Scientist: The target is a PIN domain-containing protein from Cyanophyceae: MNPVFVDTFYWIALANPRDAWHVRTQEIHKSLMQTKLITTDEVLTEFVNYFSTAGRYTRSGIYQLAQSILQNDRVQVIPQTRESFLGGLTLYSQRFDKGYSLTDCISMQTMSQLEIIGGY

The starting minibinder is: EPLKRPVSFDKKKNEFKFVVALEGYVVVDHFVDRDTLEVTAEYNDENIQKVKEETSKDDWDEFLEFSPSFAFILVSEYIN

Backbone model:
Amino acid sequence: MNPVFVDTFYWIALANPRDAWHVRTQEIHKSLMQTKLITTDEVLTEFVNYFSTAGRYTRSGIYQLAQSILQNDRVQVIPQTRESFLGGLTLYSQRFDKGYSLTDCISMQTMSQLEIIGGY
Amino acid sequence: EPLKRPVSFDKKKNEFKFVVALEGYVVVDHFVDRDTLEVTAEYNDENIQKVKEETSKDDWDEFLEFSPSFAFILVSEYIN
Repeated sequence: MNPVFVDTFYWIALANPRDAWHVRTQEIHKSLMQTKLITTDEVLTEFVNYFSTAGRYTRSGIYQLAQSILQNDRVQVIPQTRESFLGGLTLYSQRFDKGYSLTDCISMQTMSQLEIIGGY
Repeated sequence: EPLKRPVSFDKKKNEFKFVVALEGYVVVDHFVDRDTLEVTAEYNDENIQKVKEETSKDDWDEFLEFSPSFAFILVSEYIN
């Protein structure tokens, strides 16, 4: 199984039944049950931050999901480094025409360094 | 807090059980099929009412809307 990169919108749509892509993303997740998933500290930061205005119990649940992801052997969470930040920022400066976030640039750099073709 | 509940497995029903307690009251049991990941719920309306009476600051309604999705994710990570 080739590893698949998953971004912030994947995790948000998976956790949030109000998301327009919720059901579709659950189906994708089922299809990836035996696939190694790659994500990043920056992606998980955005995921957790997305729920910052939610209620206490929901935020506690999101914390537990983040911990579960970090402990899952089939999910590799690439740690944030000074190098990943600066490399992402350089790509950001080269792509003003595309509207990519810094997190998108870090993710694209990570995919390139790990030779990952597929992503969600 | 609400998601630090043990996951148990019922071999006869082929499903995982995920118990949710808020403020010390069991408010819902989620059941997740091992093979399909279909999530069902059994709500405890009396205990839900008790939580409503004991808190004025938290969005527990919101959490109960989200908790089936949380159960789906947590159980999917135990499989394999």

Colleague: All structures and binding outcomes here are computed predictions, not measurements.

Scientist: What does T36E do, in a binder loop?

Colleague: It gives a large predicted loss. T36 hydrogen-bonds through its backbone to target K30, whereas the mutant cannot be placed reliably on the target. Glutamate has the same backbone, so that bond alone doesn't explain the loss.

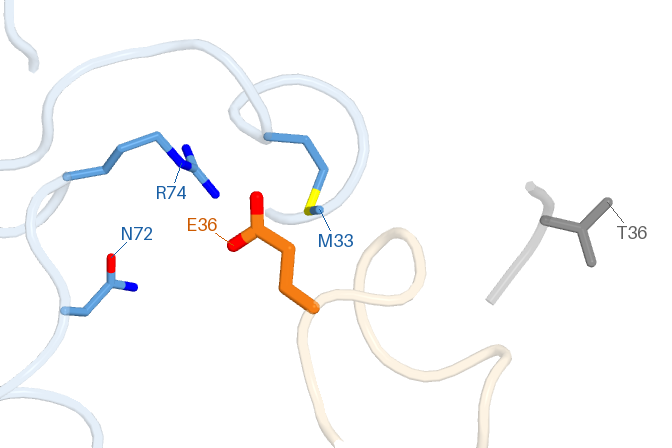
T36E overlaid on the earlier pose, with the old side chain gray, the new one orange, and target M33, N72 and R74 blue. Each close-up shows one of several predicted models, with close polar atoms joined by dashes; the discussion ignores those that don't recur across predictions.

Scientist: And L37V, on the binder's fourth strand?

Colleague: Predicted affinity decreases sharply, so the starting design remains the incumbent. Leucine rests against target K30. The shorter, beta-branched valine may not reach as well, but there is no trustworthy bound structure to check.

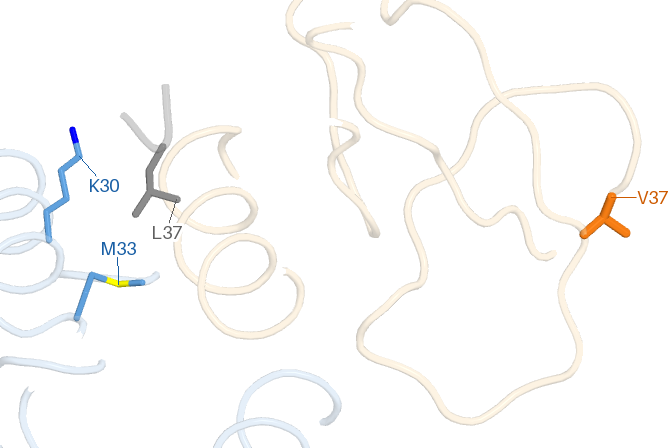
L37V overlaid on the earlier pose, beside target K30 and M33.

Scientist: How about F66Y, in the binder's second helix?

Colleague: The predicted effect is neutral. The ring still lies against target N16, P17, F51 and T58, giving up contact with R18 and adding a hydrogen bond to N16. This site seems to accept either aromatic residue. The incumbent keeps phenylalanine.

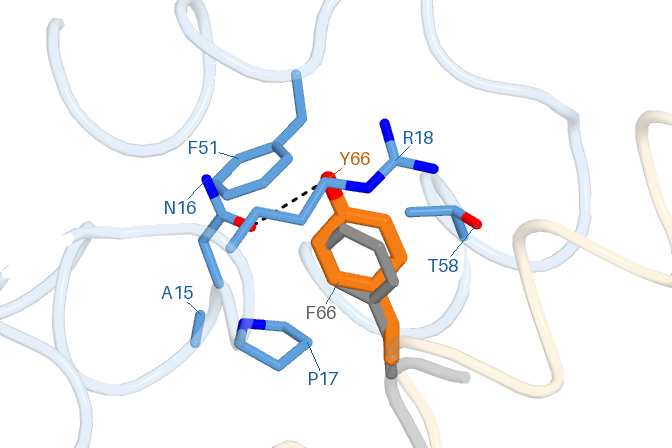
F66Y among target N16, P17, R18, F51 and T58.

Scientist: What about reversing a charge near the end of that helix, with E77R?

Colleague: That is a predicted gain, and this mutant becomes the incumbent. Glutamate sits against target S68, I69 and N72, while arginine contacts Q71 and N72 and hydrogen-bonds to Q71. Its long reach and hydrogen-bond donors plausibly suit those amides. Binder S76 also switches its hydrogen bond from target H29 to N72, so the benefit may include neighbouring adjustments.

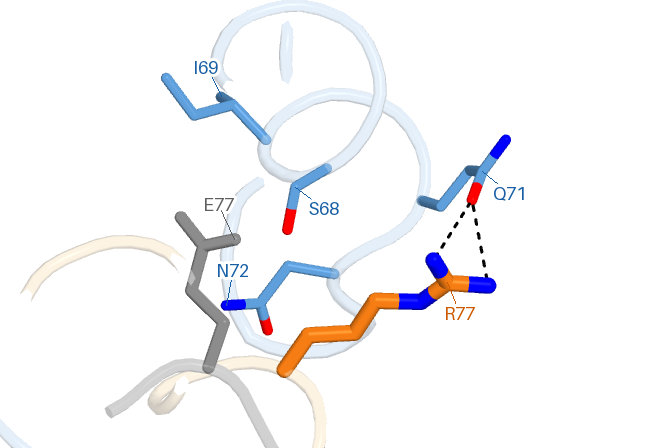
E77R with target S68, I69, Q71 and N72.

Scientist: With that carried forward, what does D59E do early in the same helix?

Colleague: Predicted affinity holds steady, and aspartate stays. Both acids form a salt bridge with target R56 and touch Y57, so the extra methylene appears to add little.

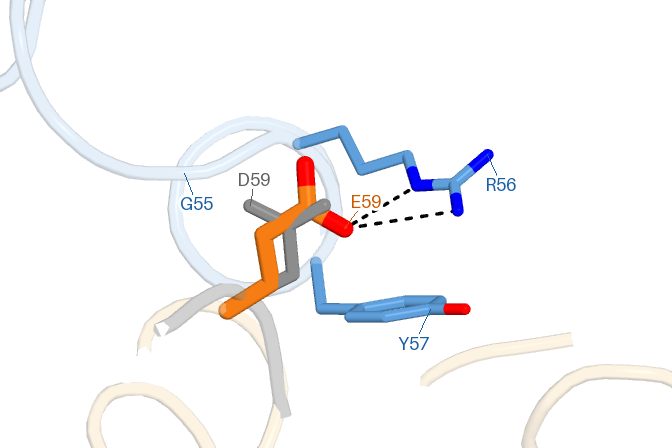
D59E near target G55, R56 and Y57.

Scientist: And S76H, back at the helix's far end?

Colleague: No real change is expected. Serine touches target M33 and hydrogen-bonds to N72 and R74. Histidine keeps the N72 bond, bonds to the M33 backbone and leans on H29 and R74. However, the bonds to R74 go, as does binder I79's contact with target M33, so the exchanges may cancel.

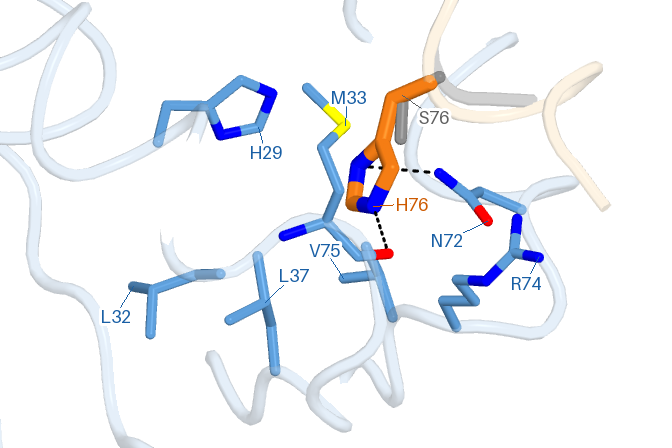
S76H among target H29, M33, N72 and R74.

Scientist: How does F63N fare, also in that helix?

Colleague: The predicted effect is strongly negative. Phenylalanine lies against target Y57, but asparagine contacts R18 instead, and binder E62 loses its contacts with target A54, G55 and T58. A small polar amide is probably a poor replacement for nonpolar surface beside the tyrosine ring.

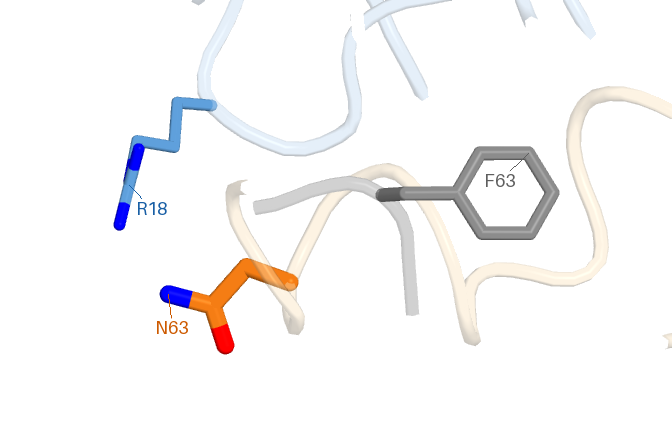
F63N near target R18, with the old binder overlaid on the new pose.

Scientist: Two residues along, what about E65Y?

Colleague: It is predicted to bind about as well as the incumbent. Glutamate's salt bridge to target R18 gives way to a ring resting on P17 and R18. That packing may make up for the lost charge pair.

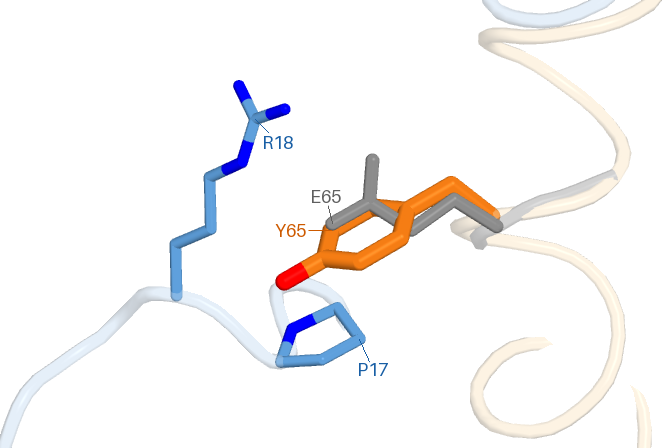
E65Y beside target P17 and R18.

Scientist: What happens with E62V, a helical turn earlier?

Colleague: There is neither a predicted gain nor a loss. Glutamate hydrogen-bonds to target T58 and the G55 backbone, while valine only grazes R18 and T58. Either those bonds are dispensable, or a regained salt bridge between binder D58 and target R56 helps compensate. This suggests that losing them is not the whole story in F63N.

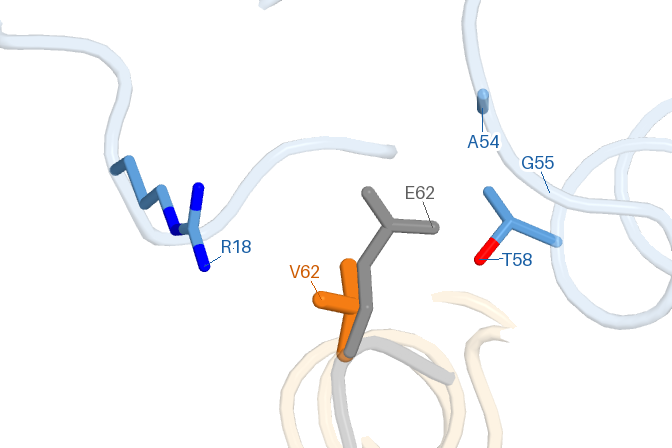
E62V with target R18, A54, G55 and T58.

Scientist: Returning to binder position 63, how is F63M?

Colleague: Predicted affinity is essentially unchanged. Methionine meets target Y57 as phenylalanine does, so a flexible nonpolar chain can apparently stand in for the ring.

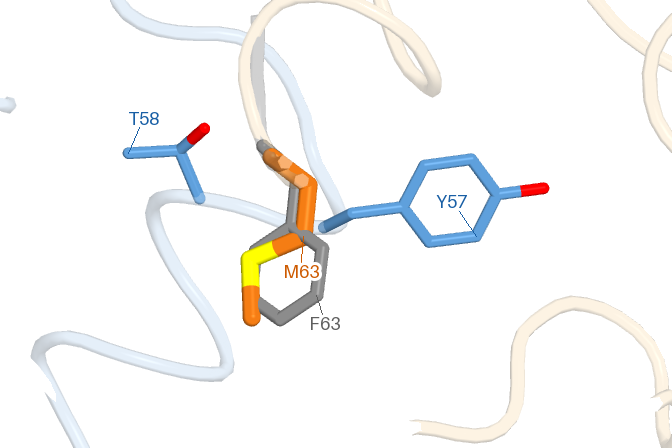
F63M beside target Y57 and T58.

Scientist: And E23D, in a binder loop?

Colleague: The prediction is level with the incumbent. Although shorter, aspartate preserves the salt bridge to target R56 and both the hydrogen bond and the packing with Y57.

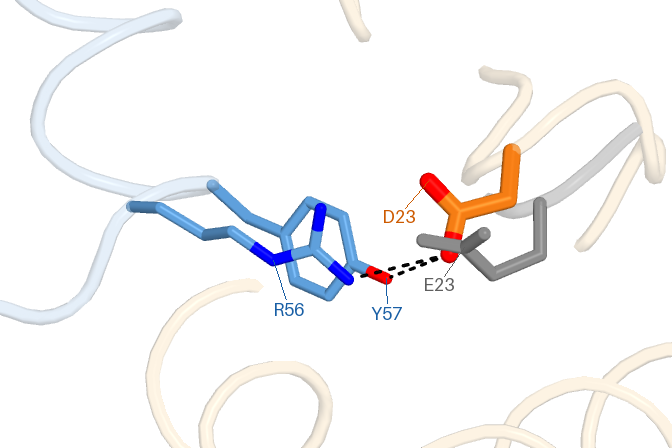
E23D with target R56 and Y57.

Scientist: What does R5I do, in the loop near the binder's N-terminus?

Colleague: It is expected to enhance affinity, and it joins E77R in the incumbent. Arginine has no lasting contact with the target, whereas isoleucine settles against target Q64, and binder L3 now meets target S60. A compact hydrophobic side chain can cover glutamine's methylene groups, which may help this loop lie along the target helix.

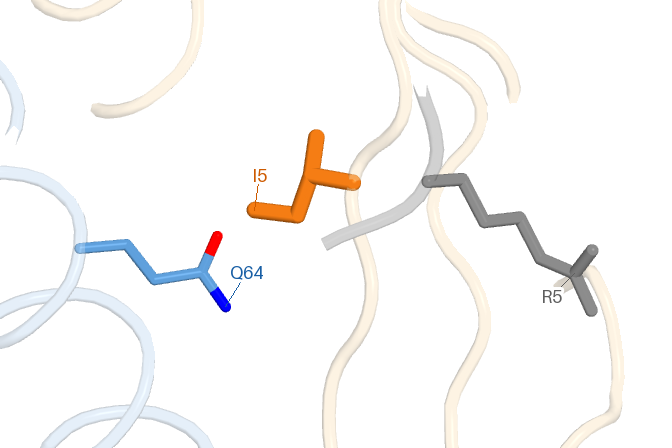
R5I beside target Q64.

Scientist: On that background, how does F63V do?

Colleague: Expected affinity stays about the same. Valine retains the contact with target Y57 and adds T58, although binder I5 slips off target Q64. Taken with methionine and asparagine, this suggests position 63 needs nonpolar character more than a particular shape. Phenylalanine stays.

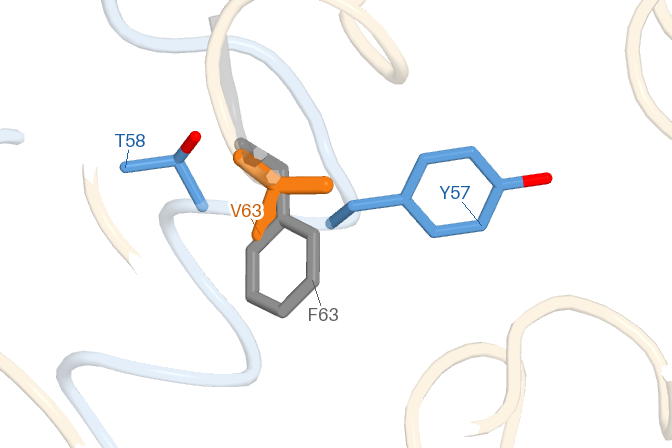
F63V with target Y57 and T58.

Scientist: What about the loop charge reversal E23R?

Colleague: Its predicted effect is negligible. Glutamate touches and hydrogen-bonds to target Y57, while arginine finds no stable partner. Binder L3 and T55 pick up packing and a hydrogen bond with that tyrosine, respectively, perhaps filling the gap.

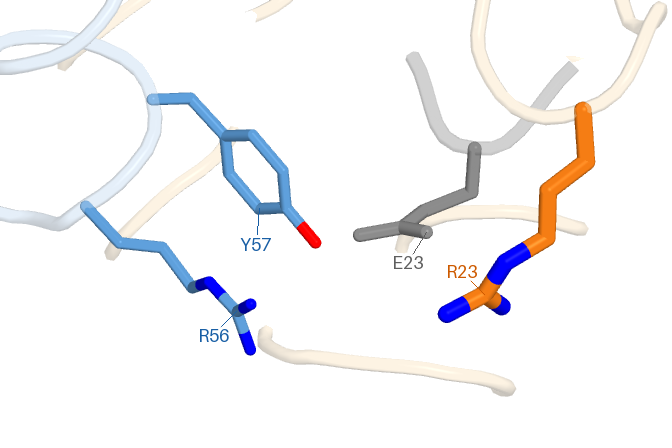
E23R near target R56 and Y57.

Scientist: And the same swap in the helix, E65R?

Colleague: Predicted affinity hardly moves. The salt bridge with target R18 is replaced by two positive charges close together, though the side chains still touch. One might expect repulsion to cost something, but together with E65Y, this implies that the charge pair contributes little.

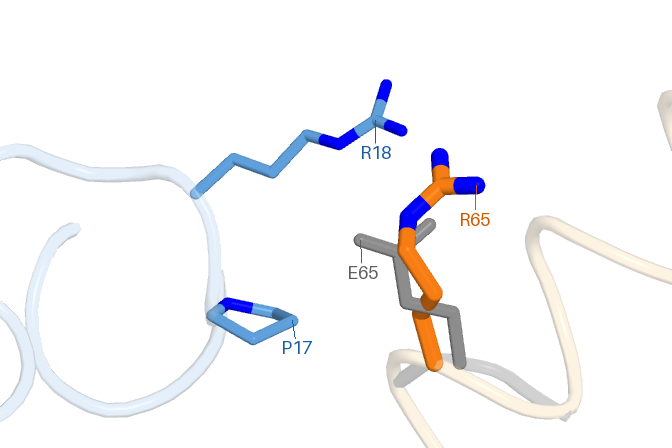
E65R beside target P17 and R18.

Scientist: How does I5Q compare, in the N-terminal loop?

Colleague: It is expected to reduce affinity, so isoleucine stays. Glutamine fails to hold the contact with target Q64, and binder P2 leaves target Y57, even though binder L3 now rests on target Q64. Both polar residues tried at position 5 rank below isoleucine, consistent with a hydrophobic preference. Since F63V loses the same Q64 contact without penalty, that contact alone is probably not the explanation.

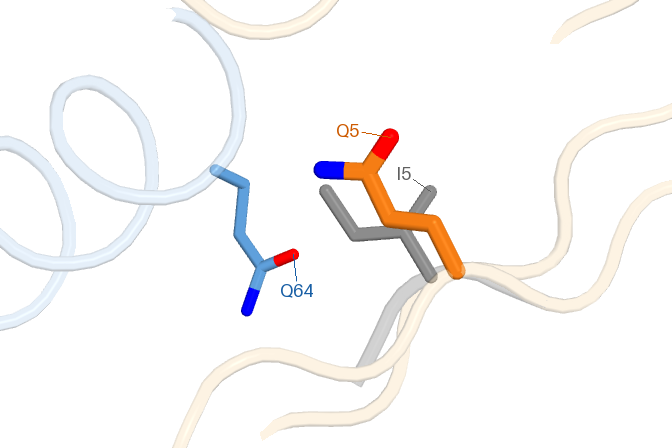
I5Q beside target Q64.

Scientist: What about T55S, in the loop before the binder's second helix?

Colleague: No appreciable difference is predicted. Threonine only brushes target R56 and Y57, and serine sits against Y57. The missing methyl group seems unimportant here.

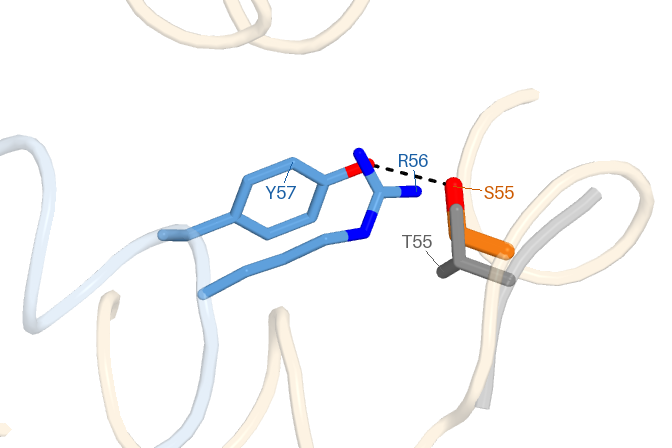
T55S near target R56 and Y57.

Scientist: And I73Y, within that helix?

Colleague: That is a predicted loss. Isoleucine fits against a nonpolar patch formed by target L14, A15 and L65. Tyrosine instead reaches target W11, H29, S68 and I69. Meanwhile binder S76 loses hydrogen bonds to target N72 and R74, and binder R77 loses contact with target N72. The ring is probably too bulky for the original site and unsettles the helix's end.

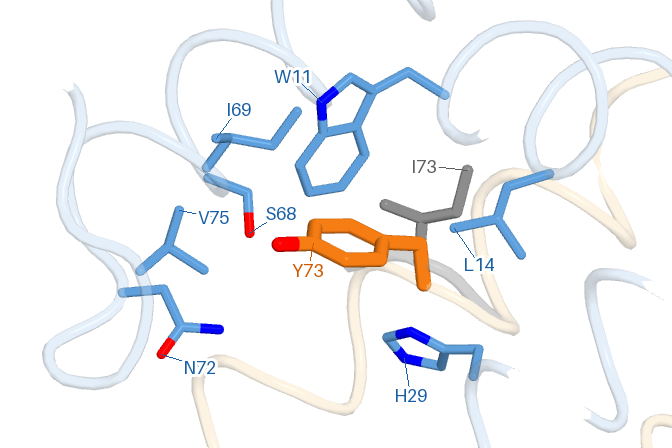
I73Y among target W11, L14, H29, S68, I69 and N72.

Scientist: Which design is best overall?

Colleague: The one carrying E77R and R5I, with a large predicted gain over the start: EPLKIPVSFDKKKNEFKFVVALEGYVVVDHFVDRDTLEVTAEYNDENIQKVKEETSKDDWDEFLEFSPSFAFILVSRYIN

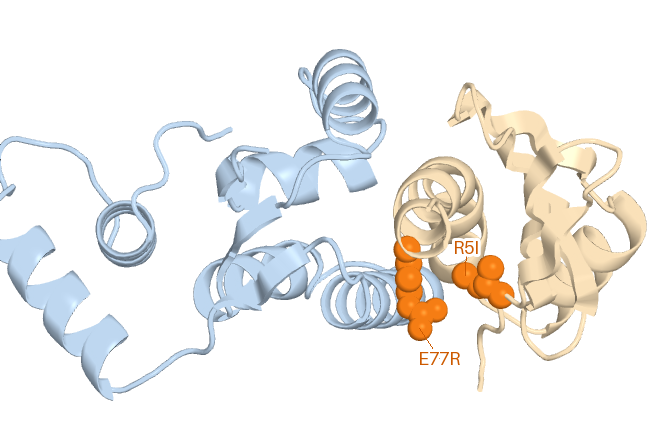
The final complex, with the target pale blue, the binder pale orange, and binder I5 and R77 as orange spheres.

Scientist: So what does this target want from a binder?

Colleague: The predictions favor a helix with a nonpolar face. Binder F70, I73 and L74 gather around target L65, while binder F66 covers target P17, F51 and T58 and can also be tyrosine. Binder L22, W60 and F63 surround target Y57, with methionine or valine also serving at 63. Of these, L22, W60, F70 and L74 are never varied, so their roles rest on modelled contacts alone.

At the edges, the predictions favor arginine at binder position 77, against target Q71 and N72, and isoleucine at binder position 5, beside target Q64. Binder positions 23, 55, 59, 62, 65 and 76 tolerate the mutations tried, even some that remove hydrogen bonds or a salt bridge. The predictions also favor keeping binder T36 and L37, and avoiding a small polar residue at 63, a long polar one at 5 and a bulky aromatic at 73.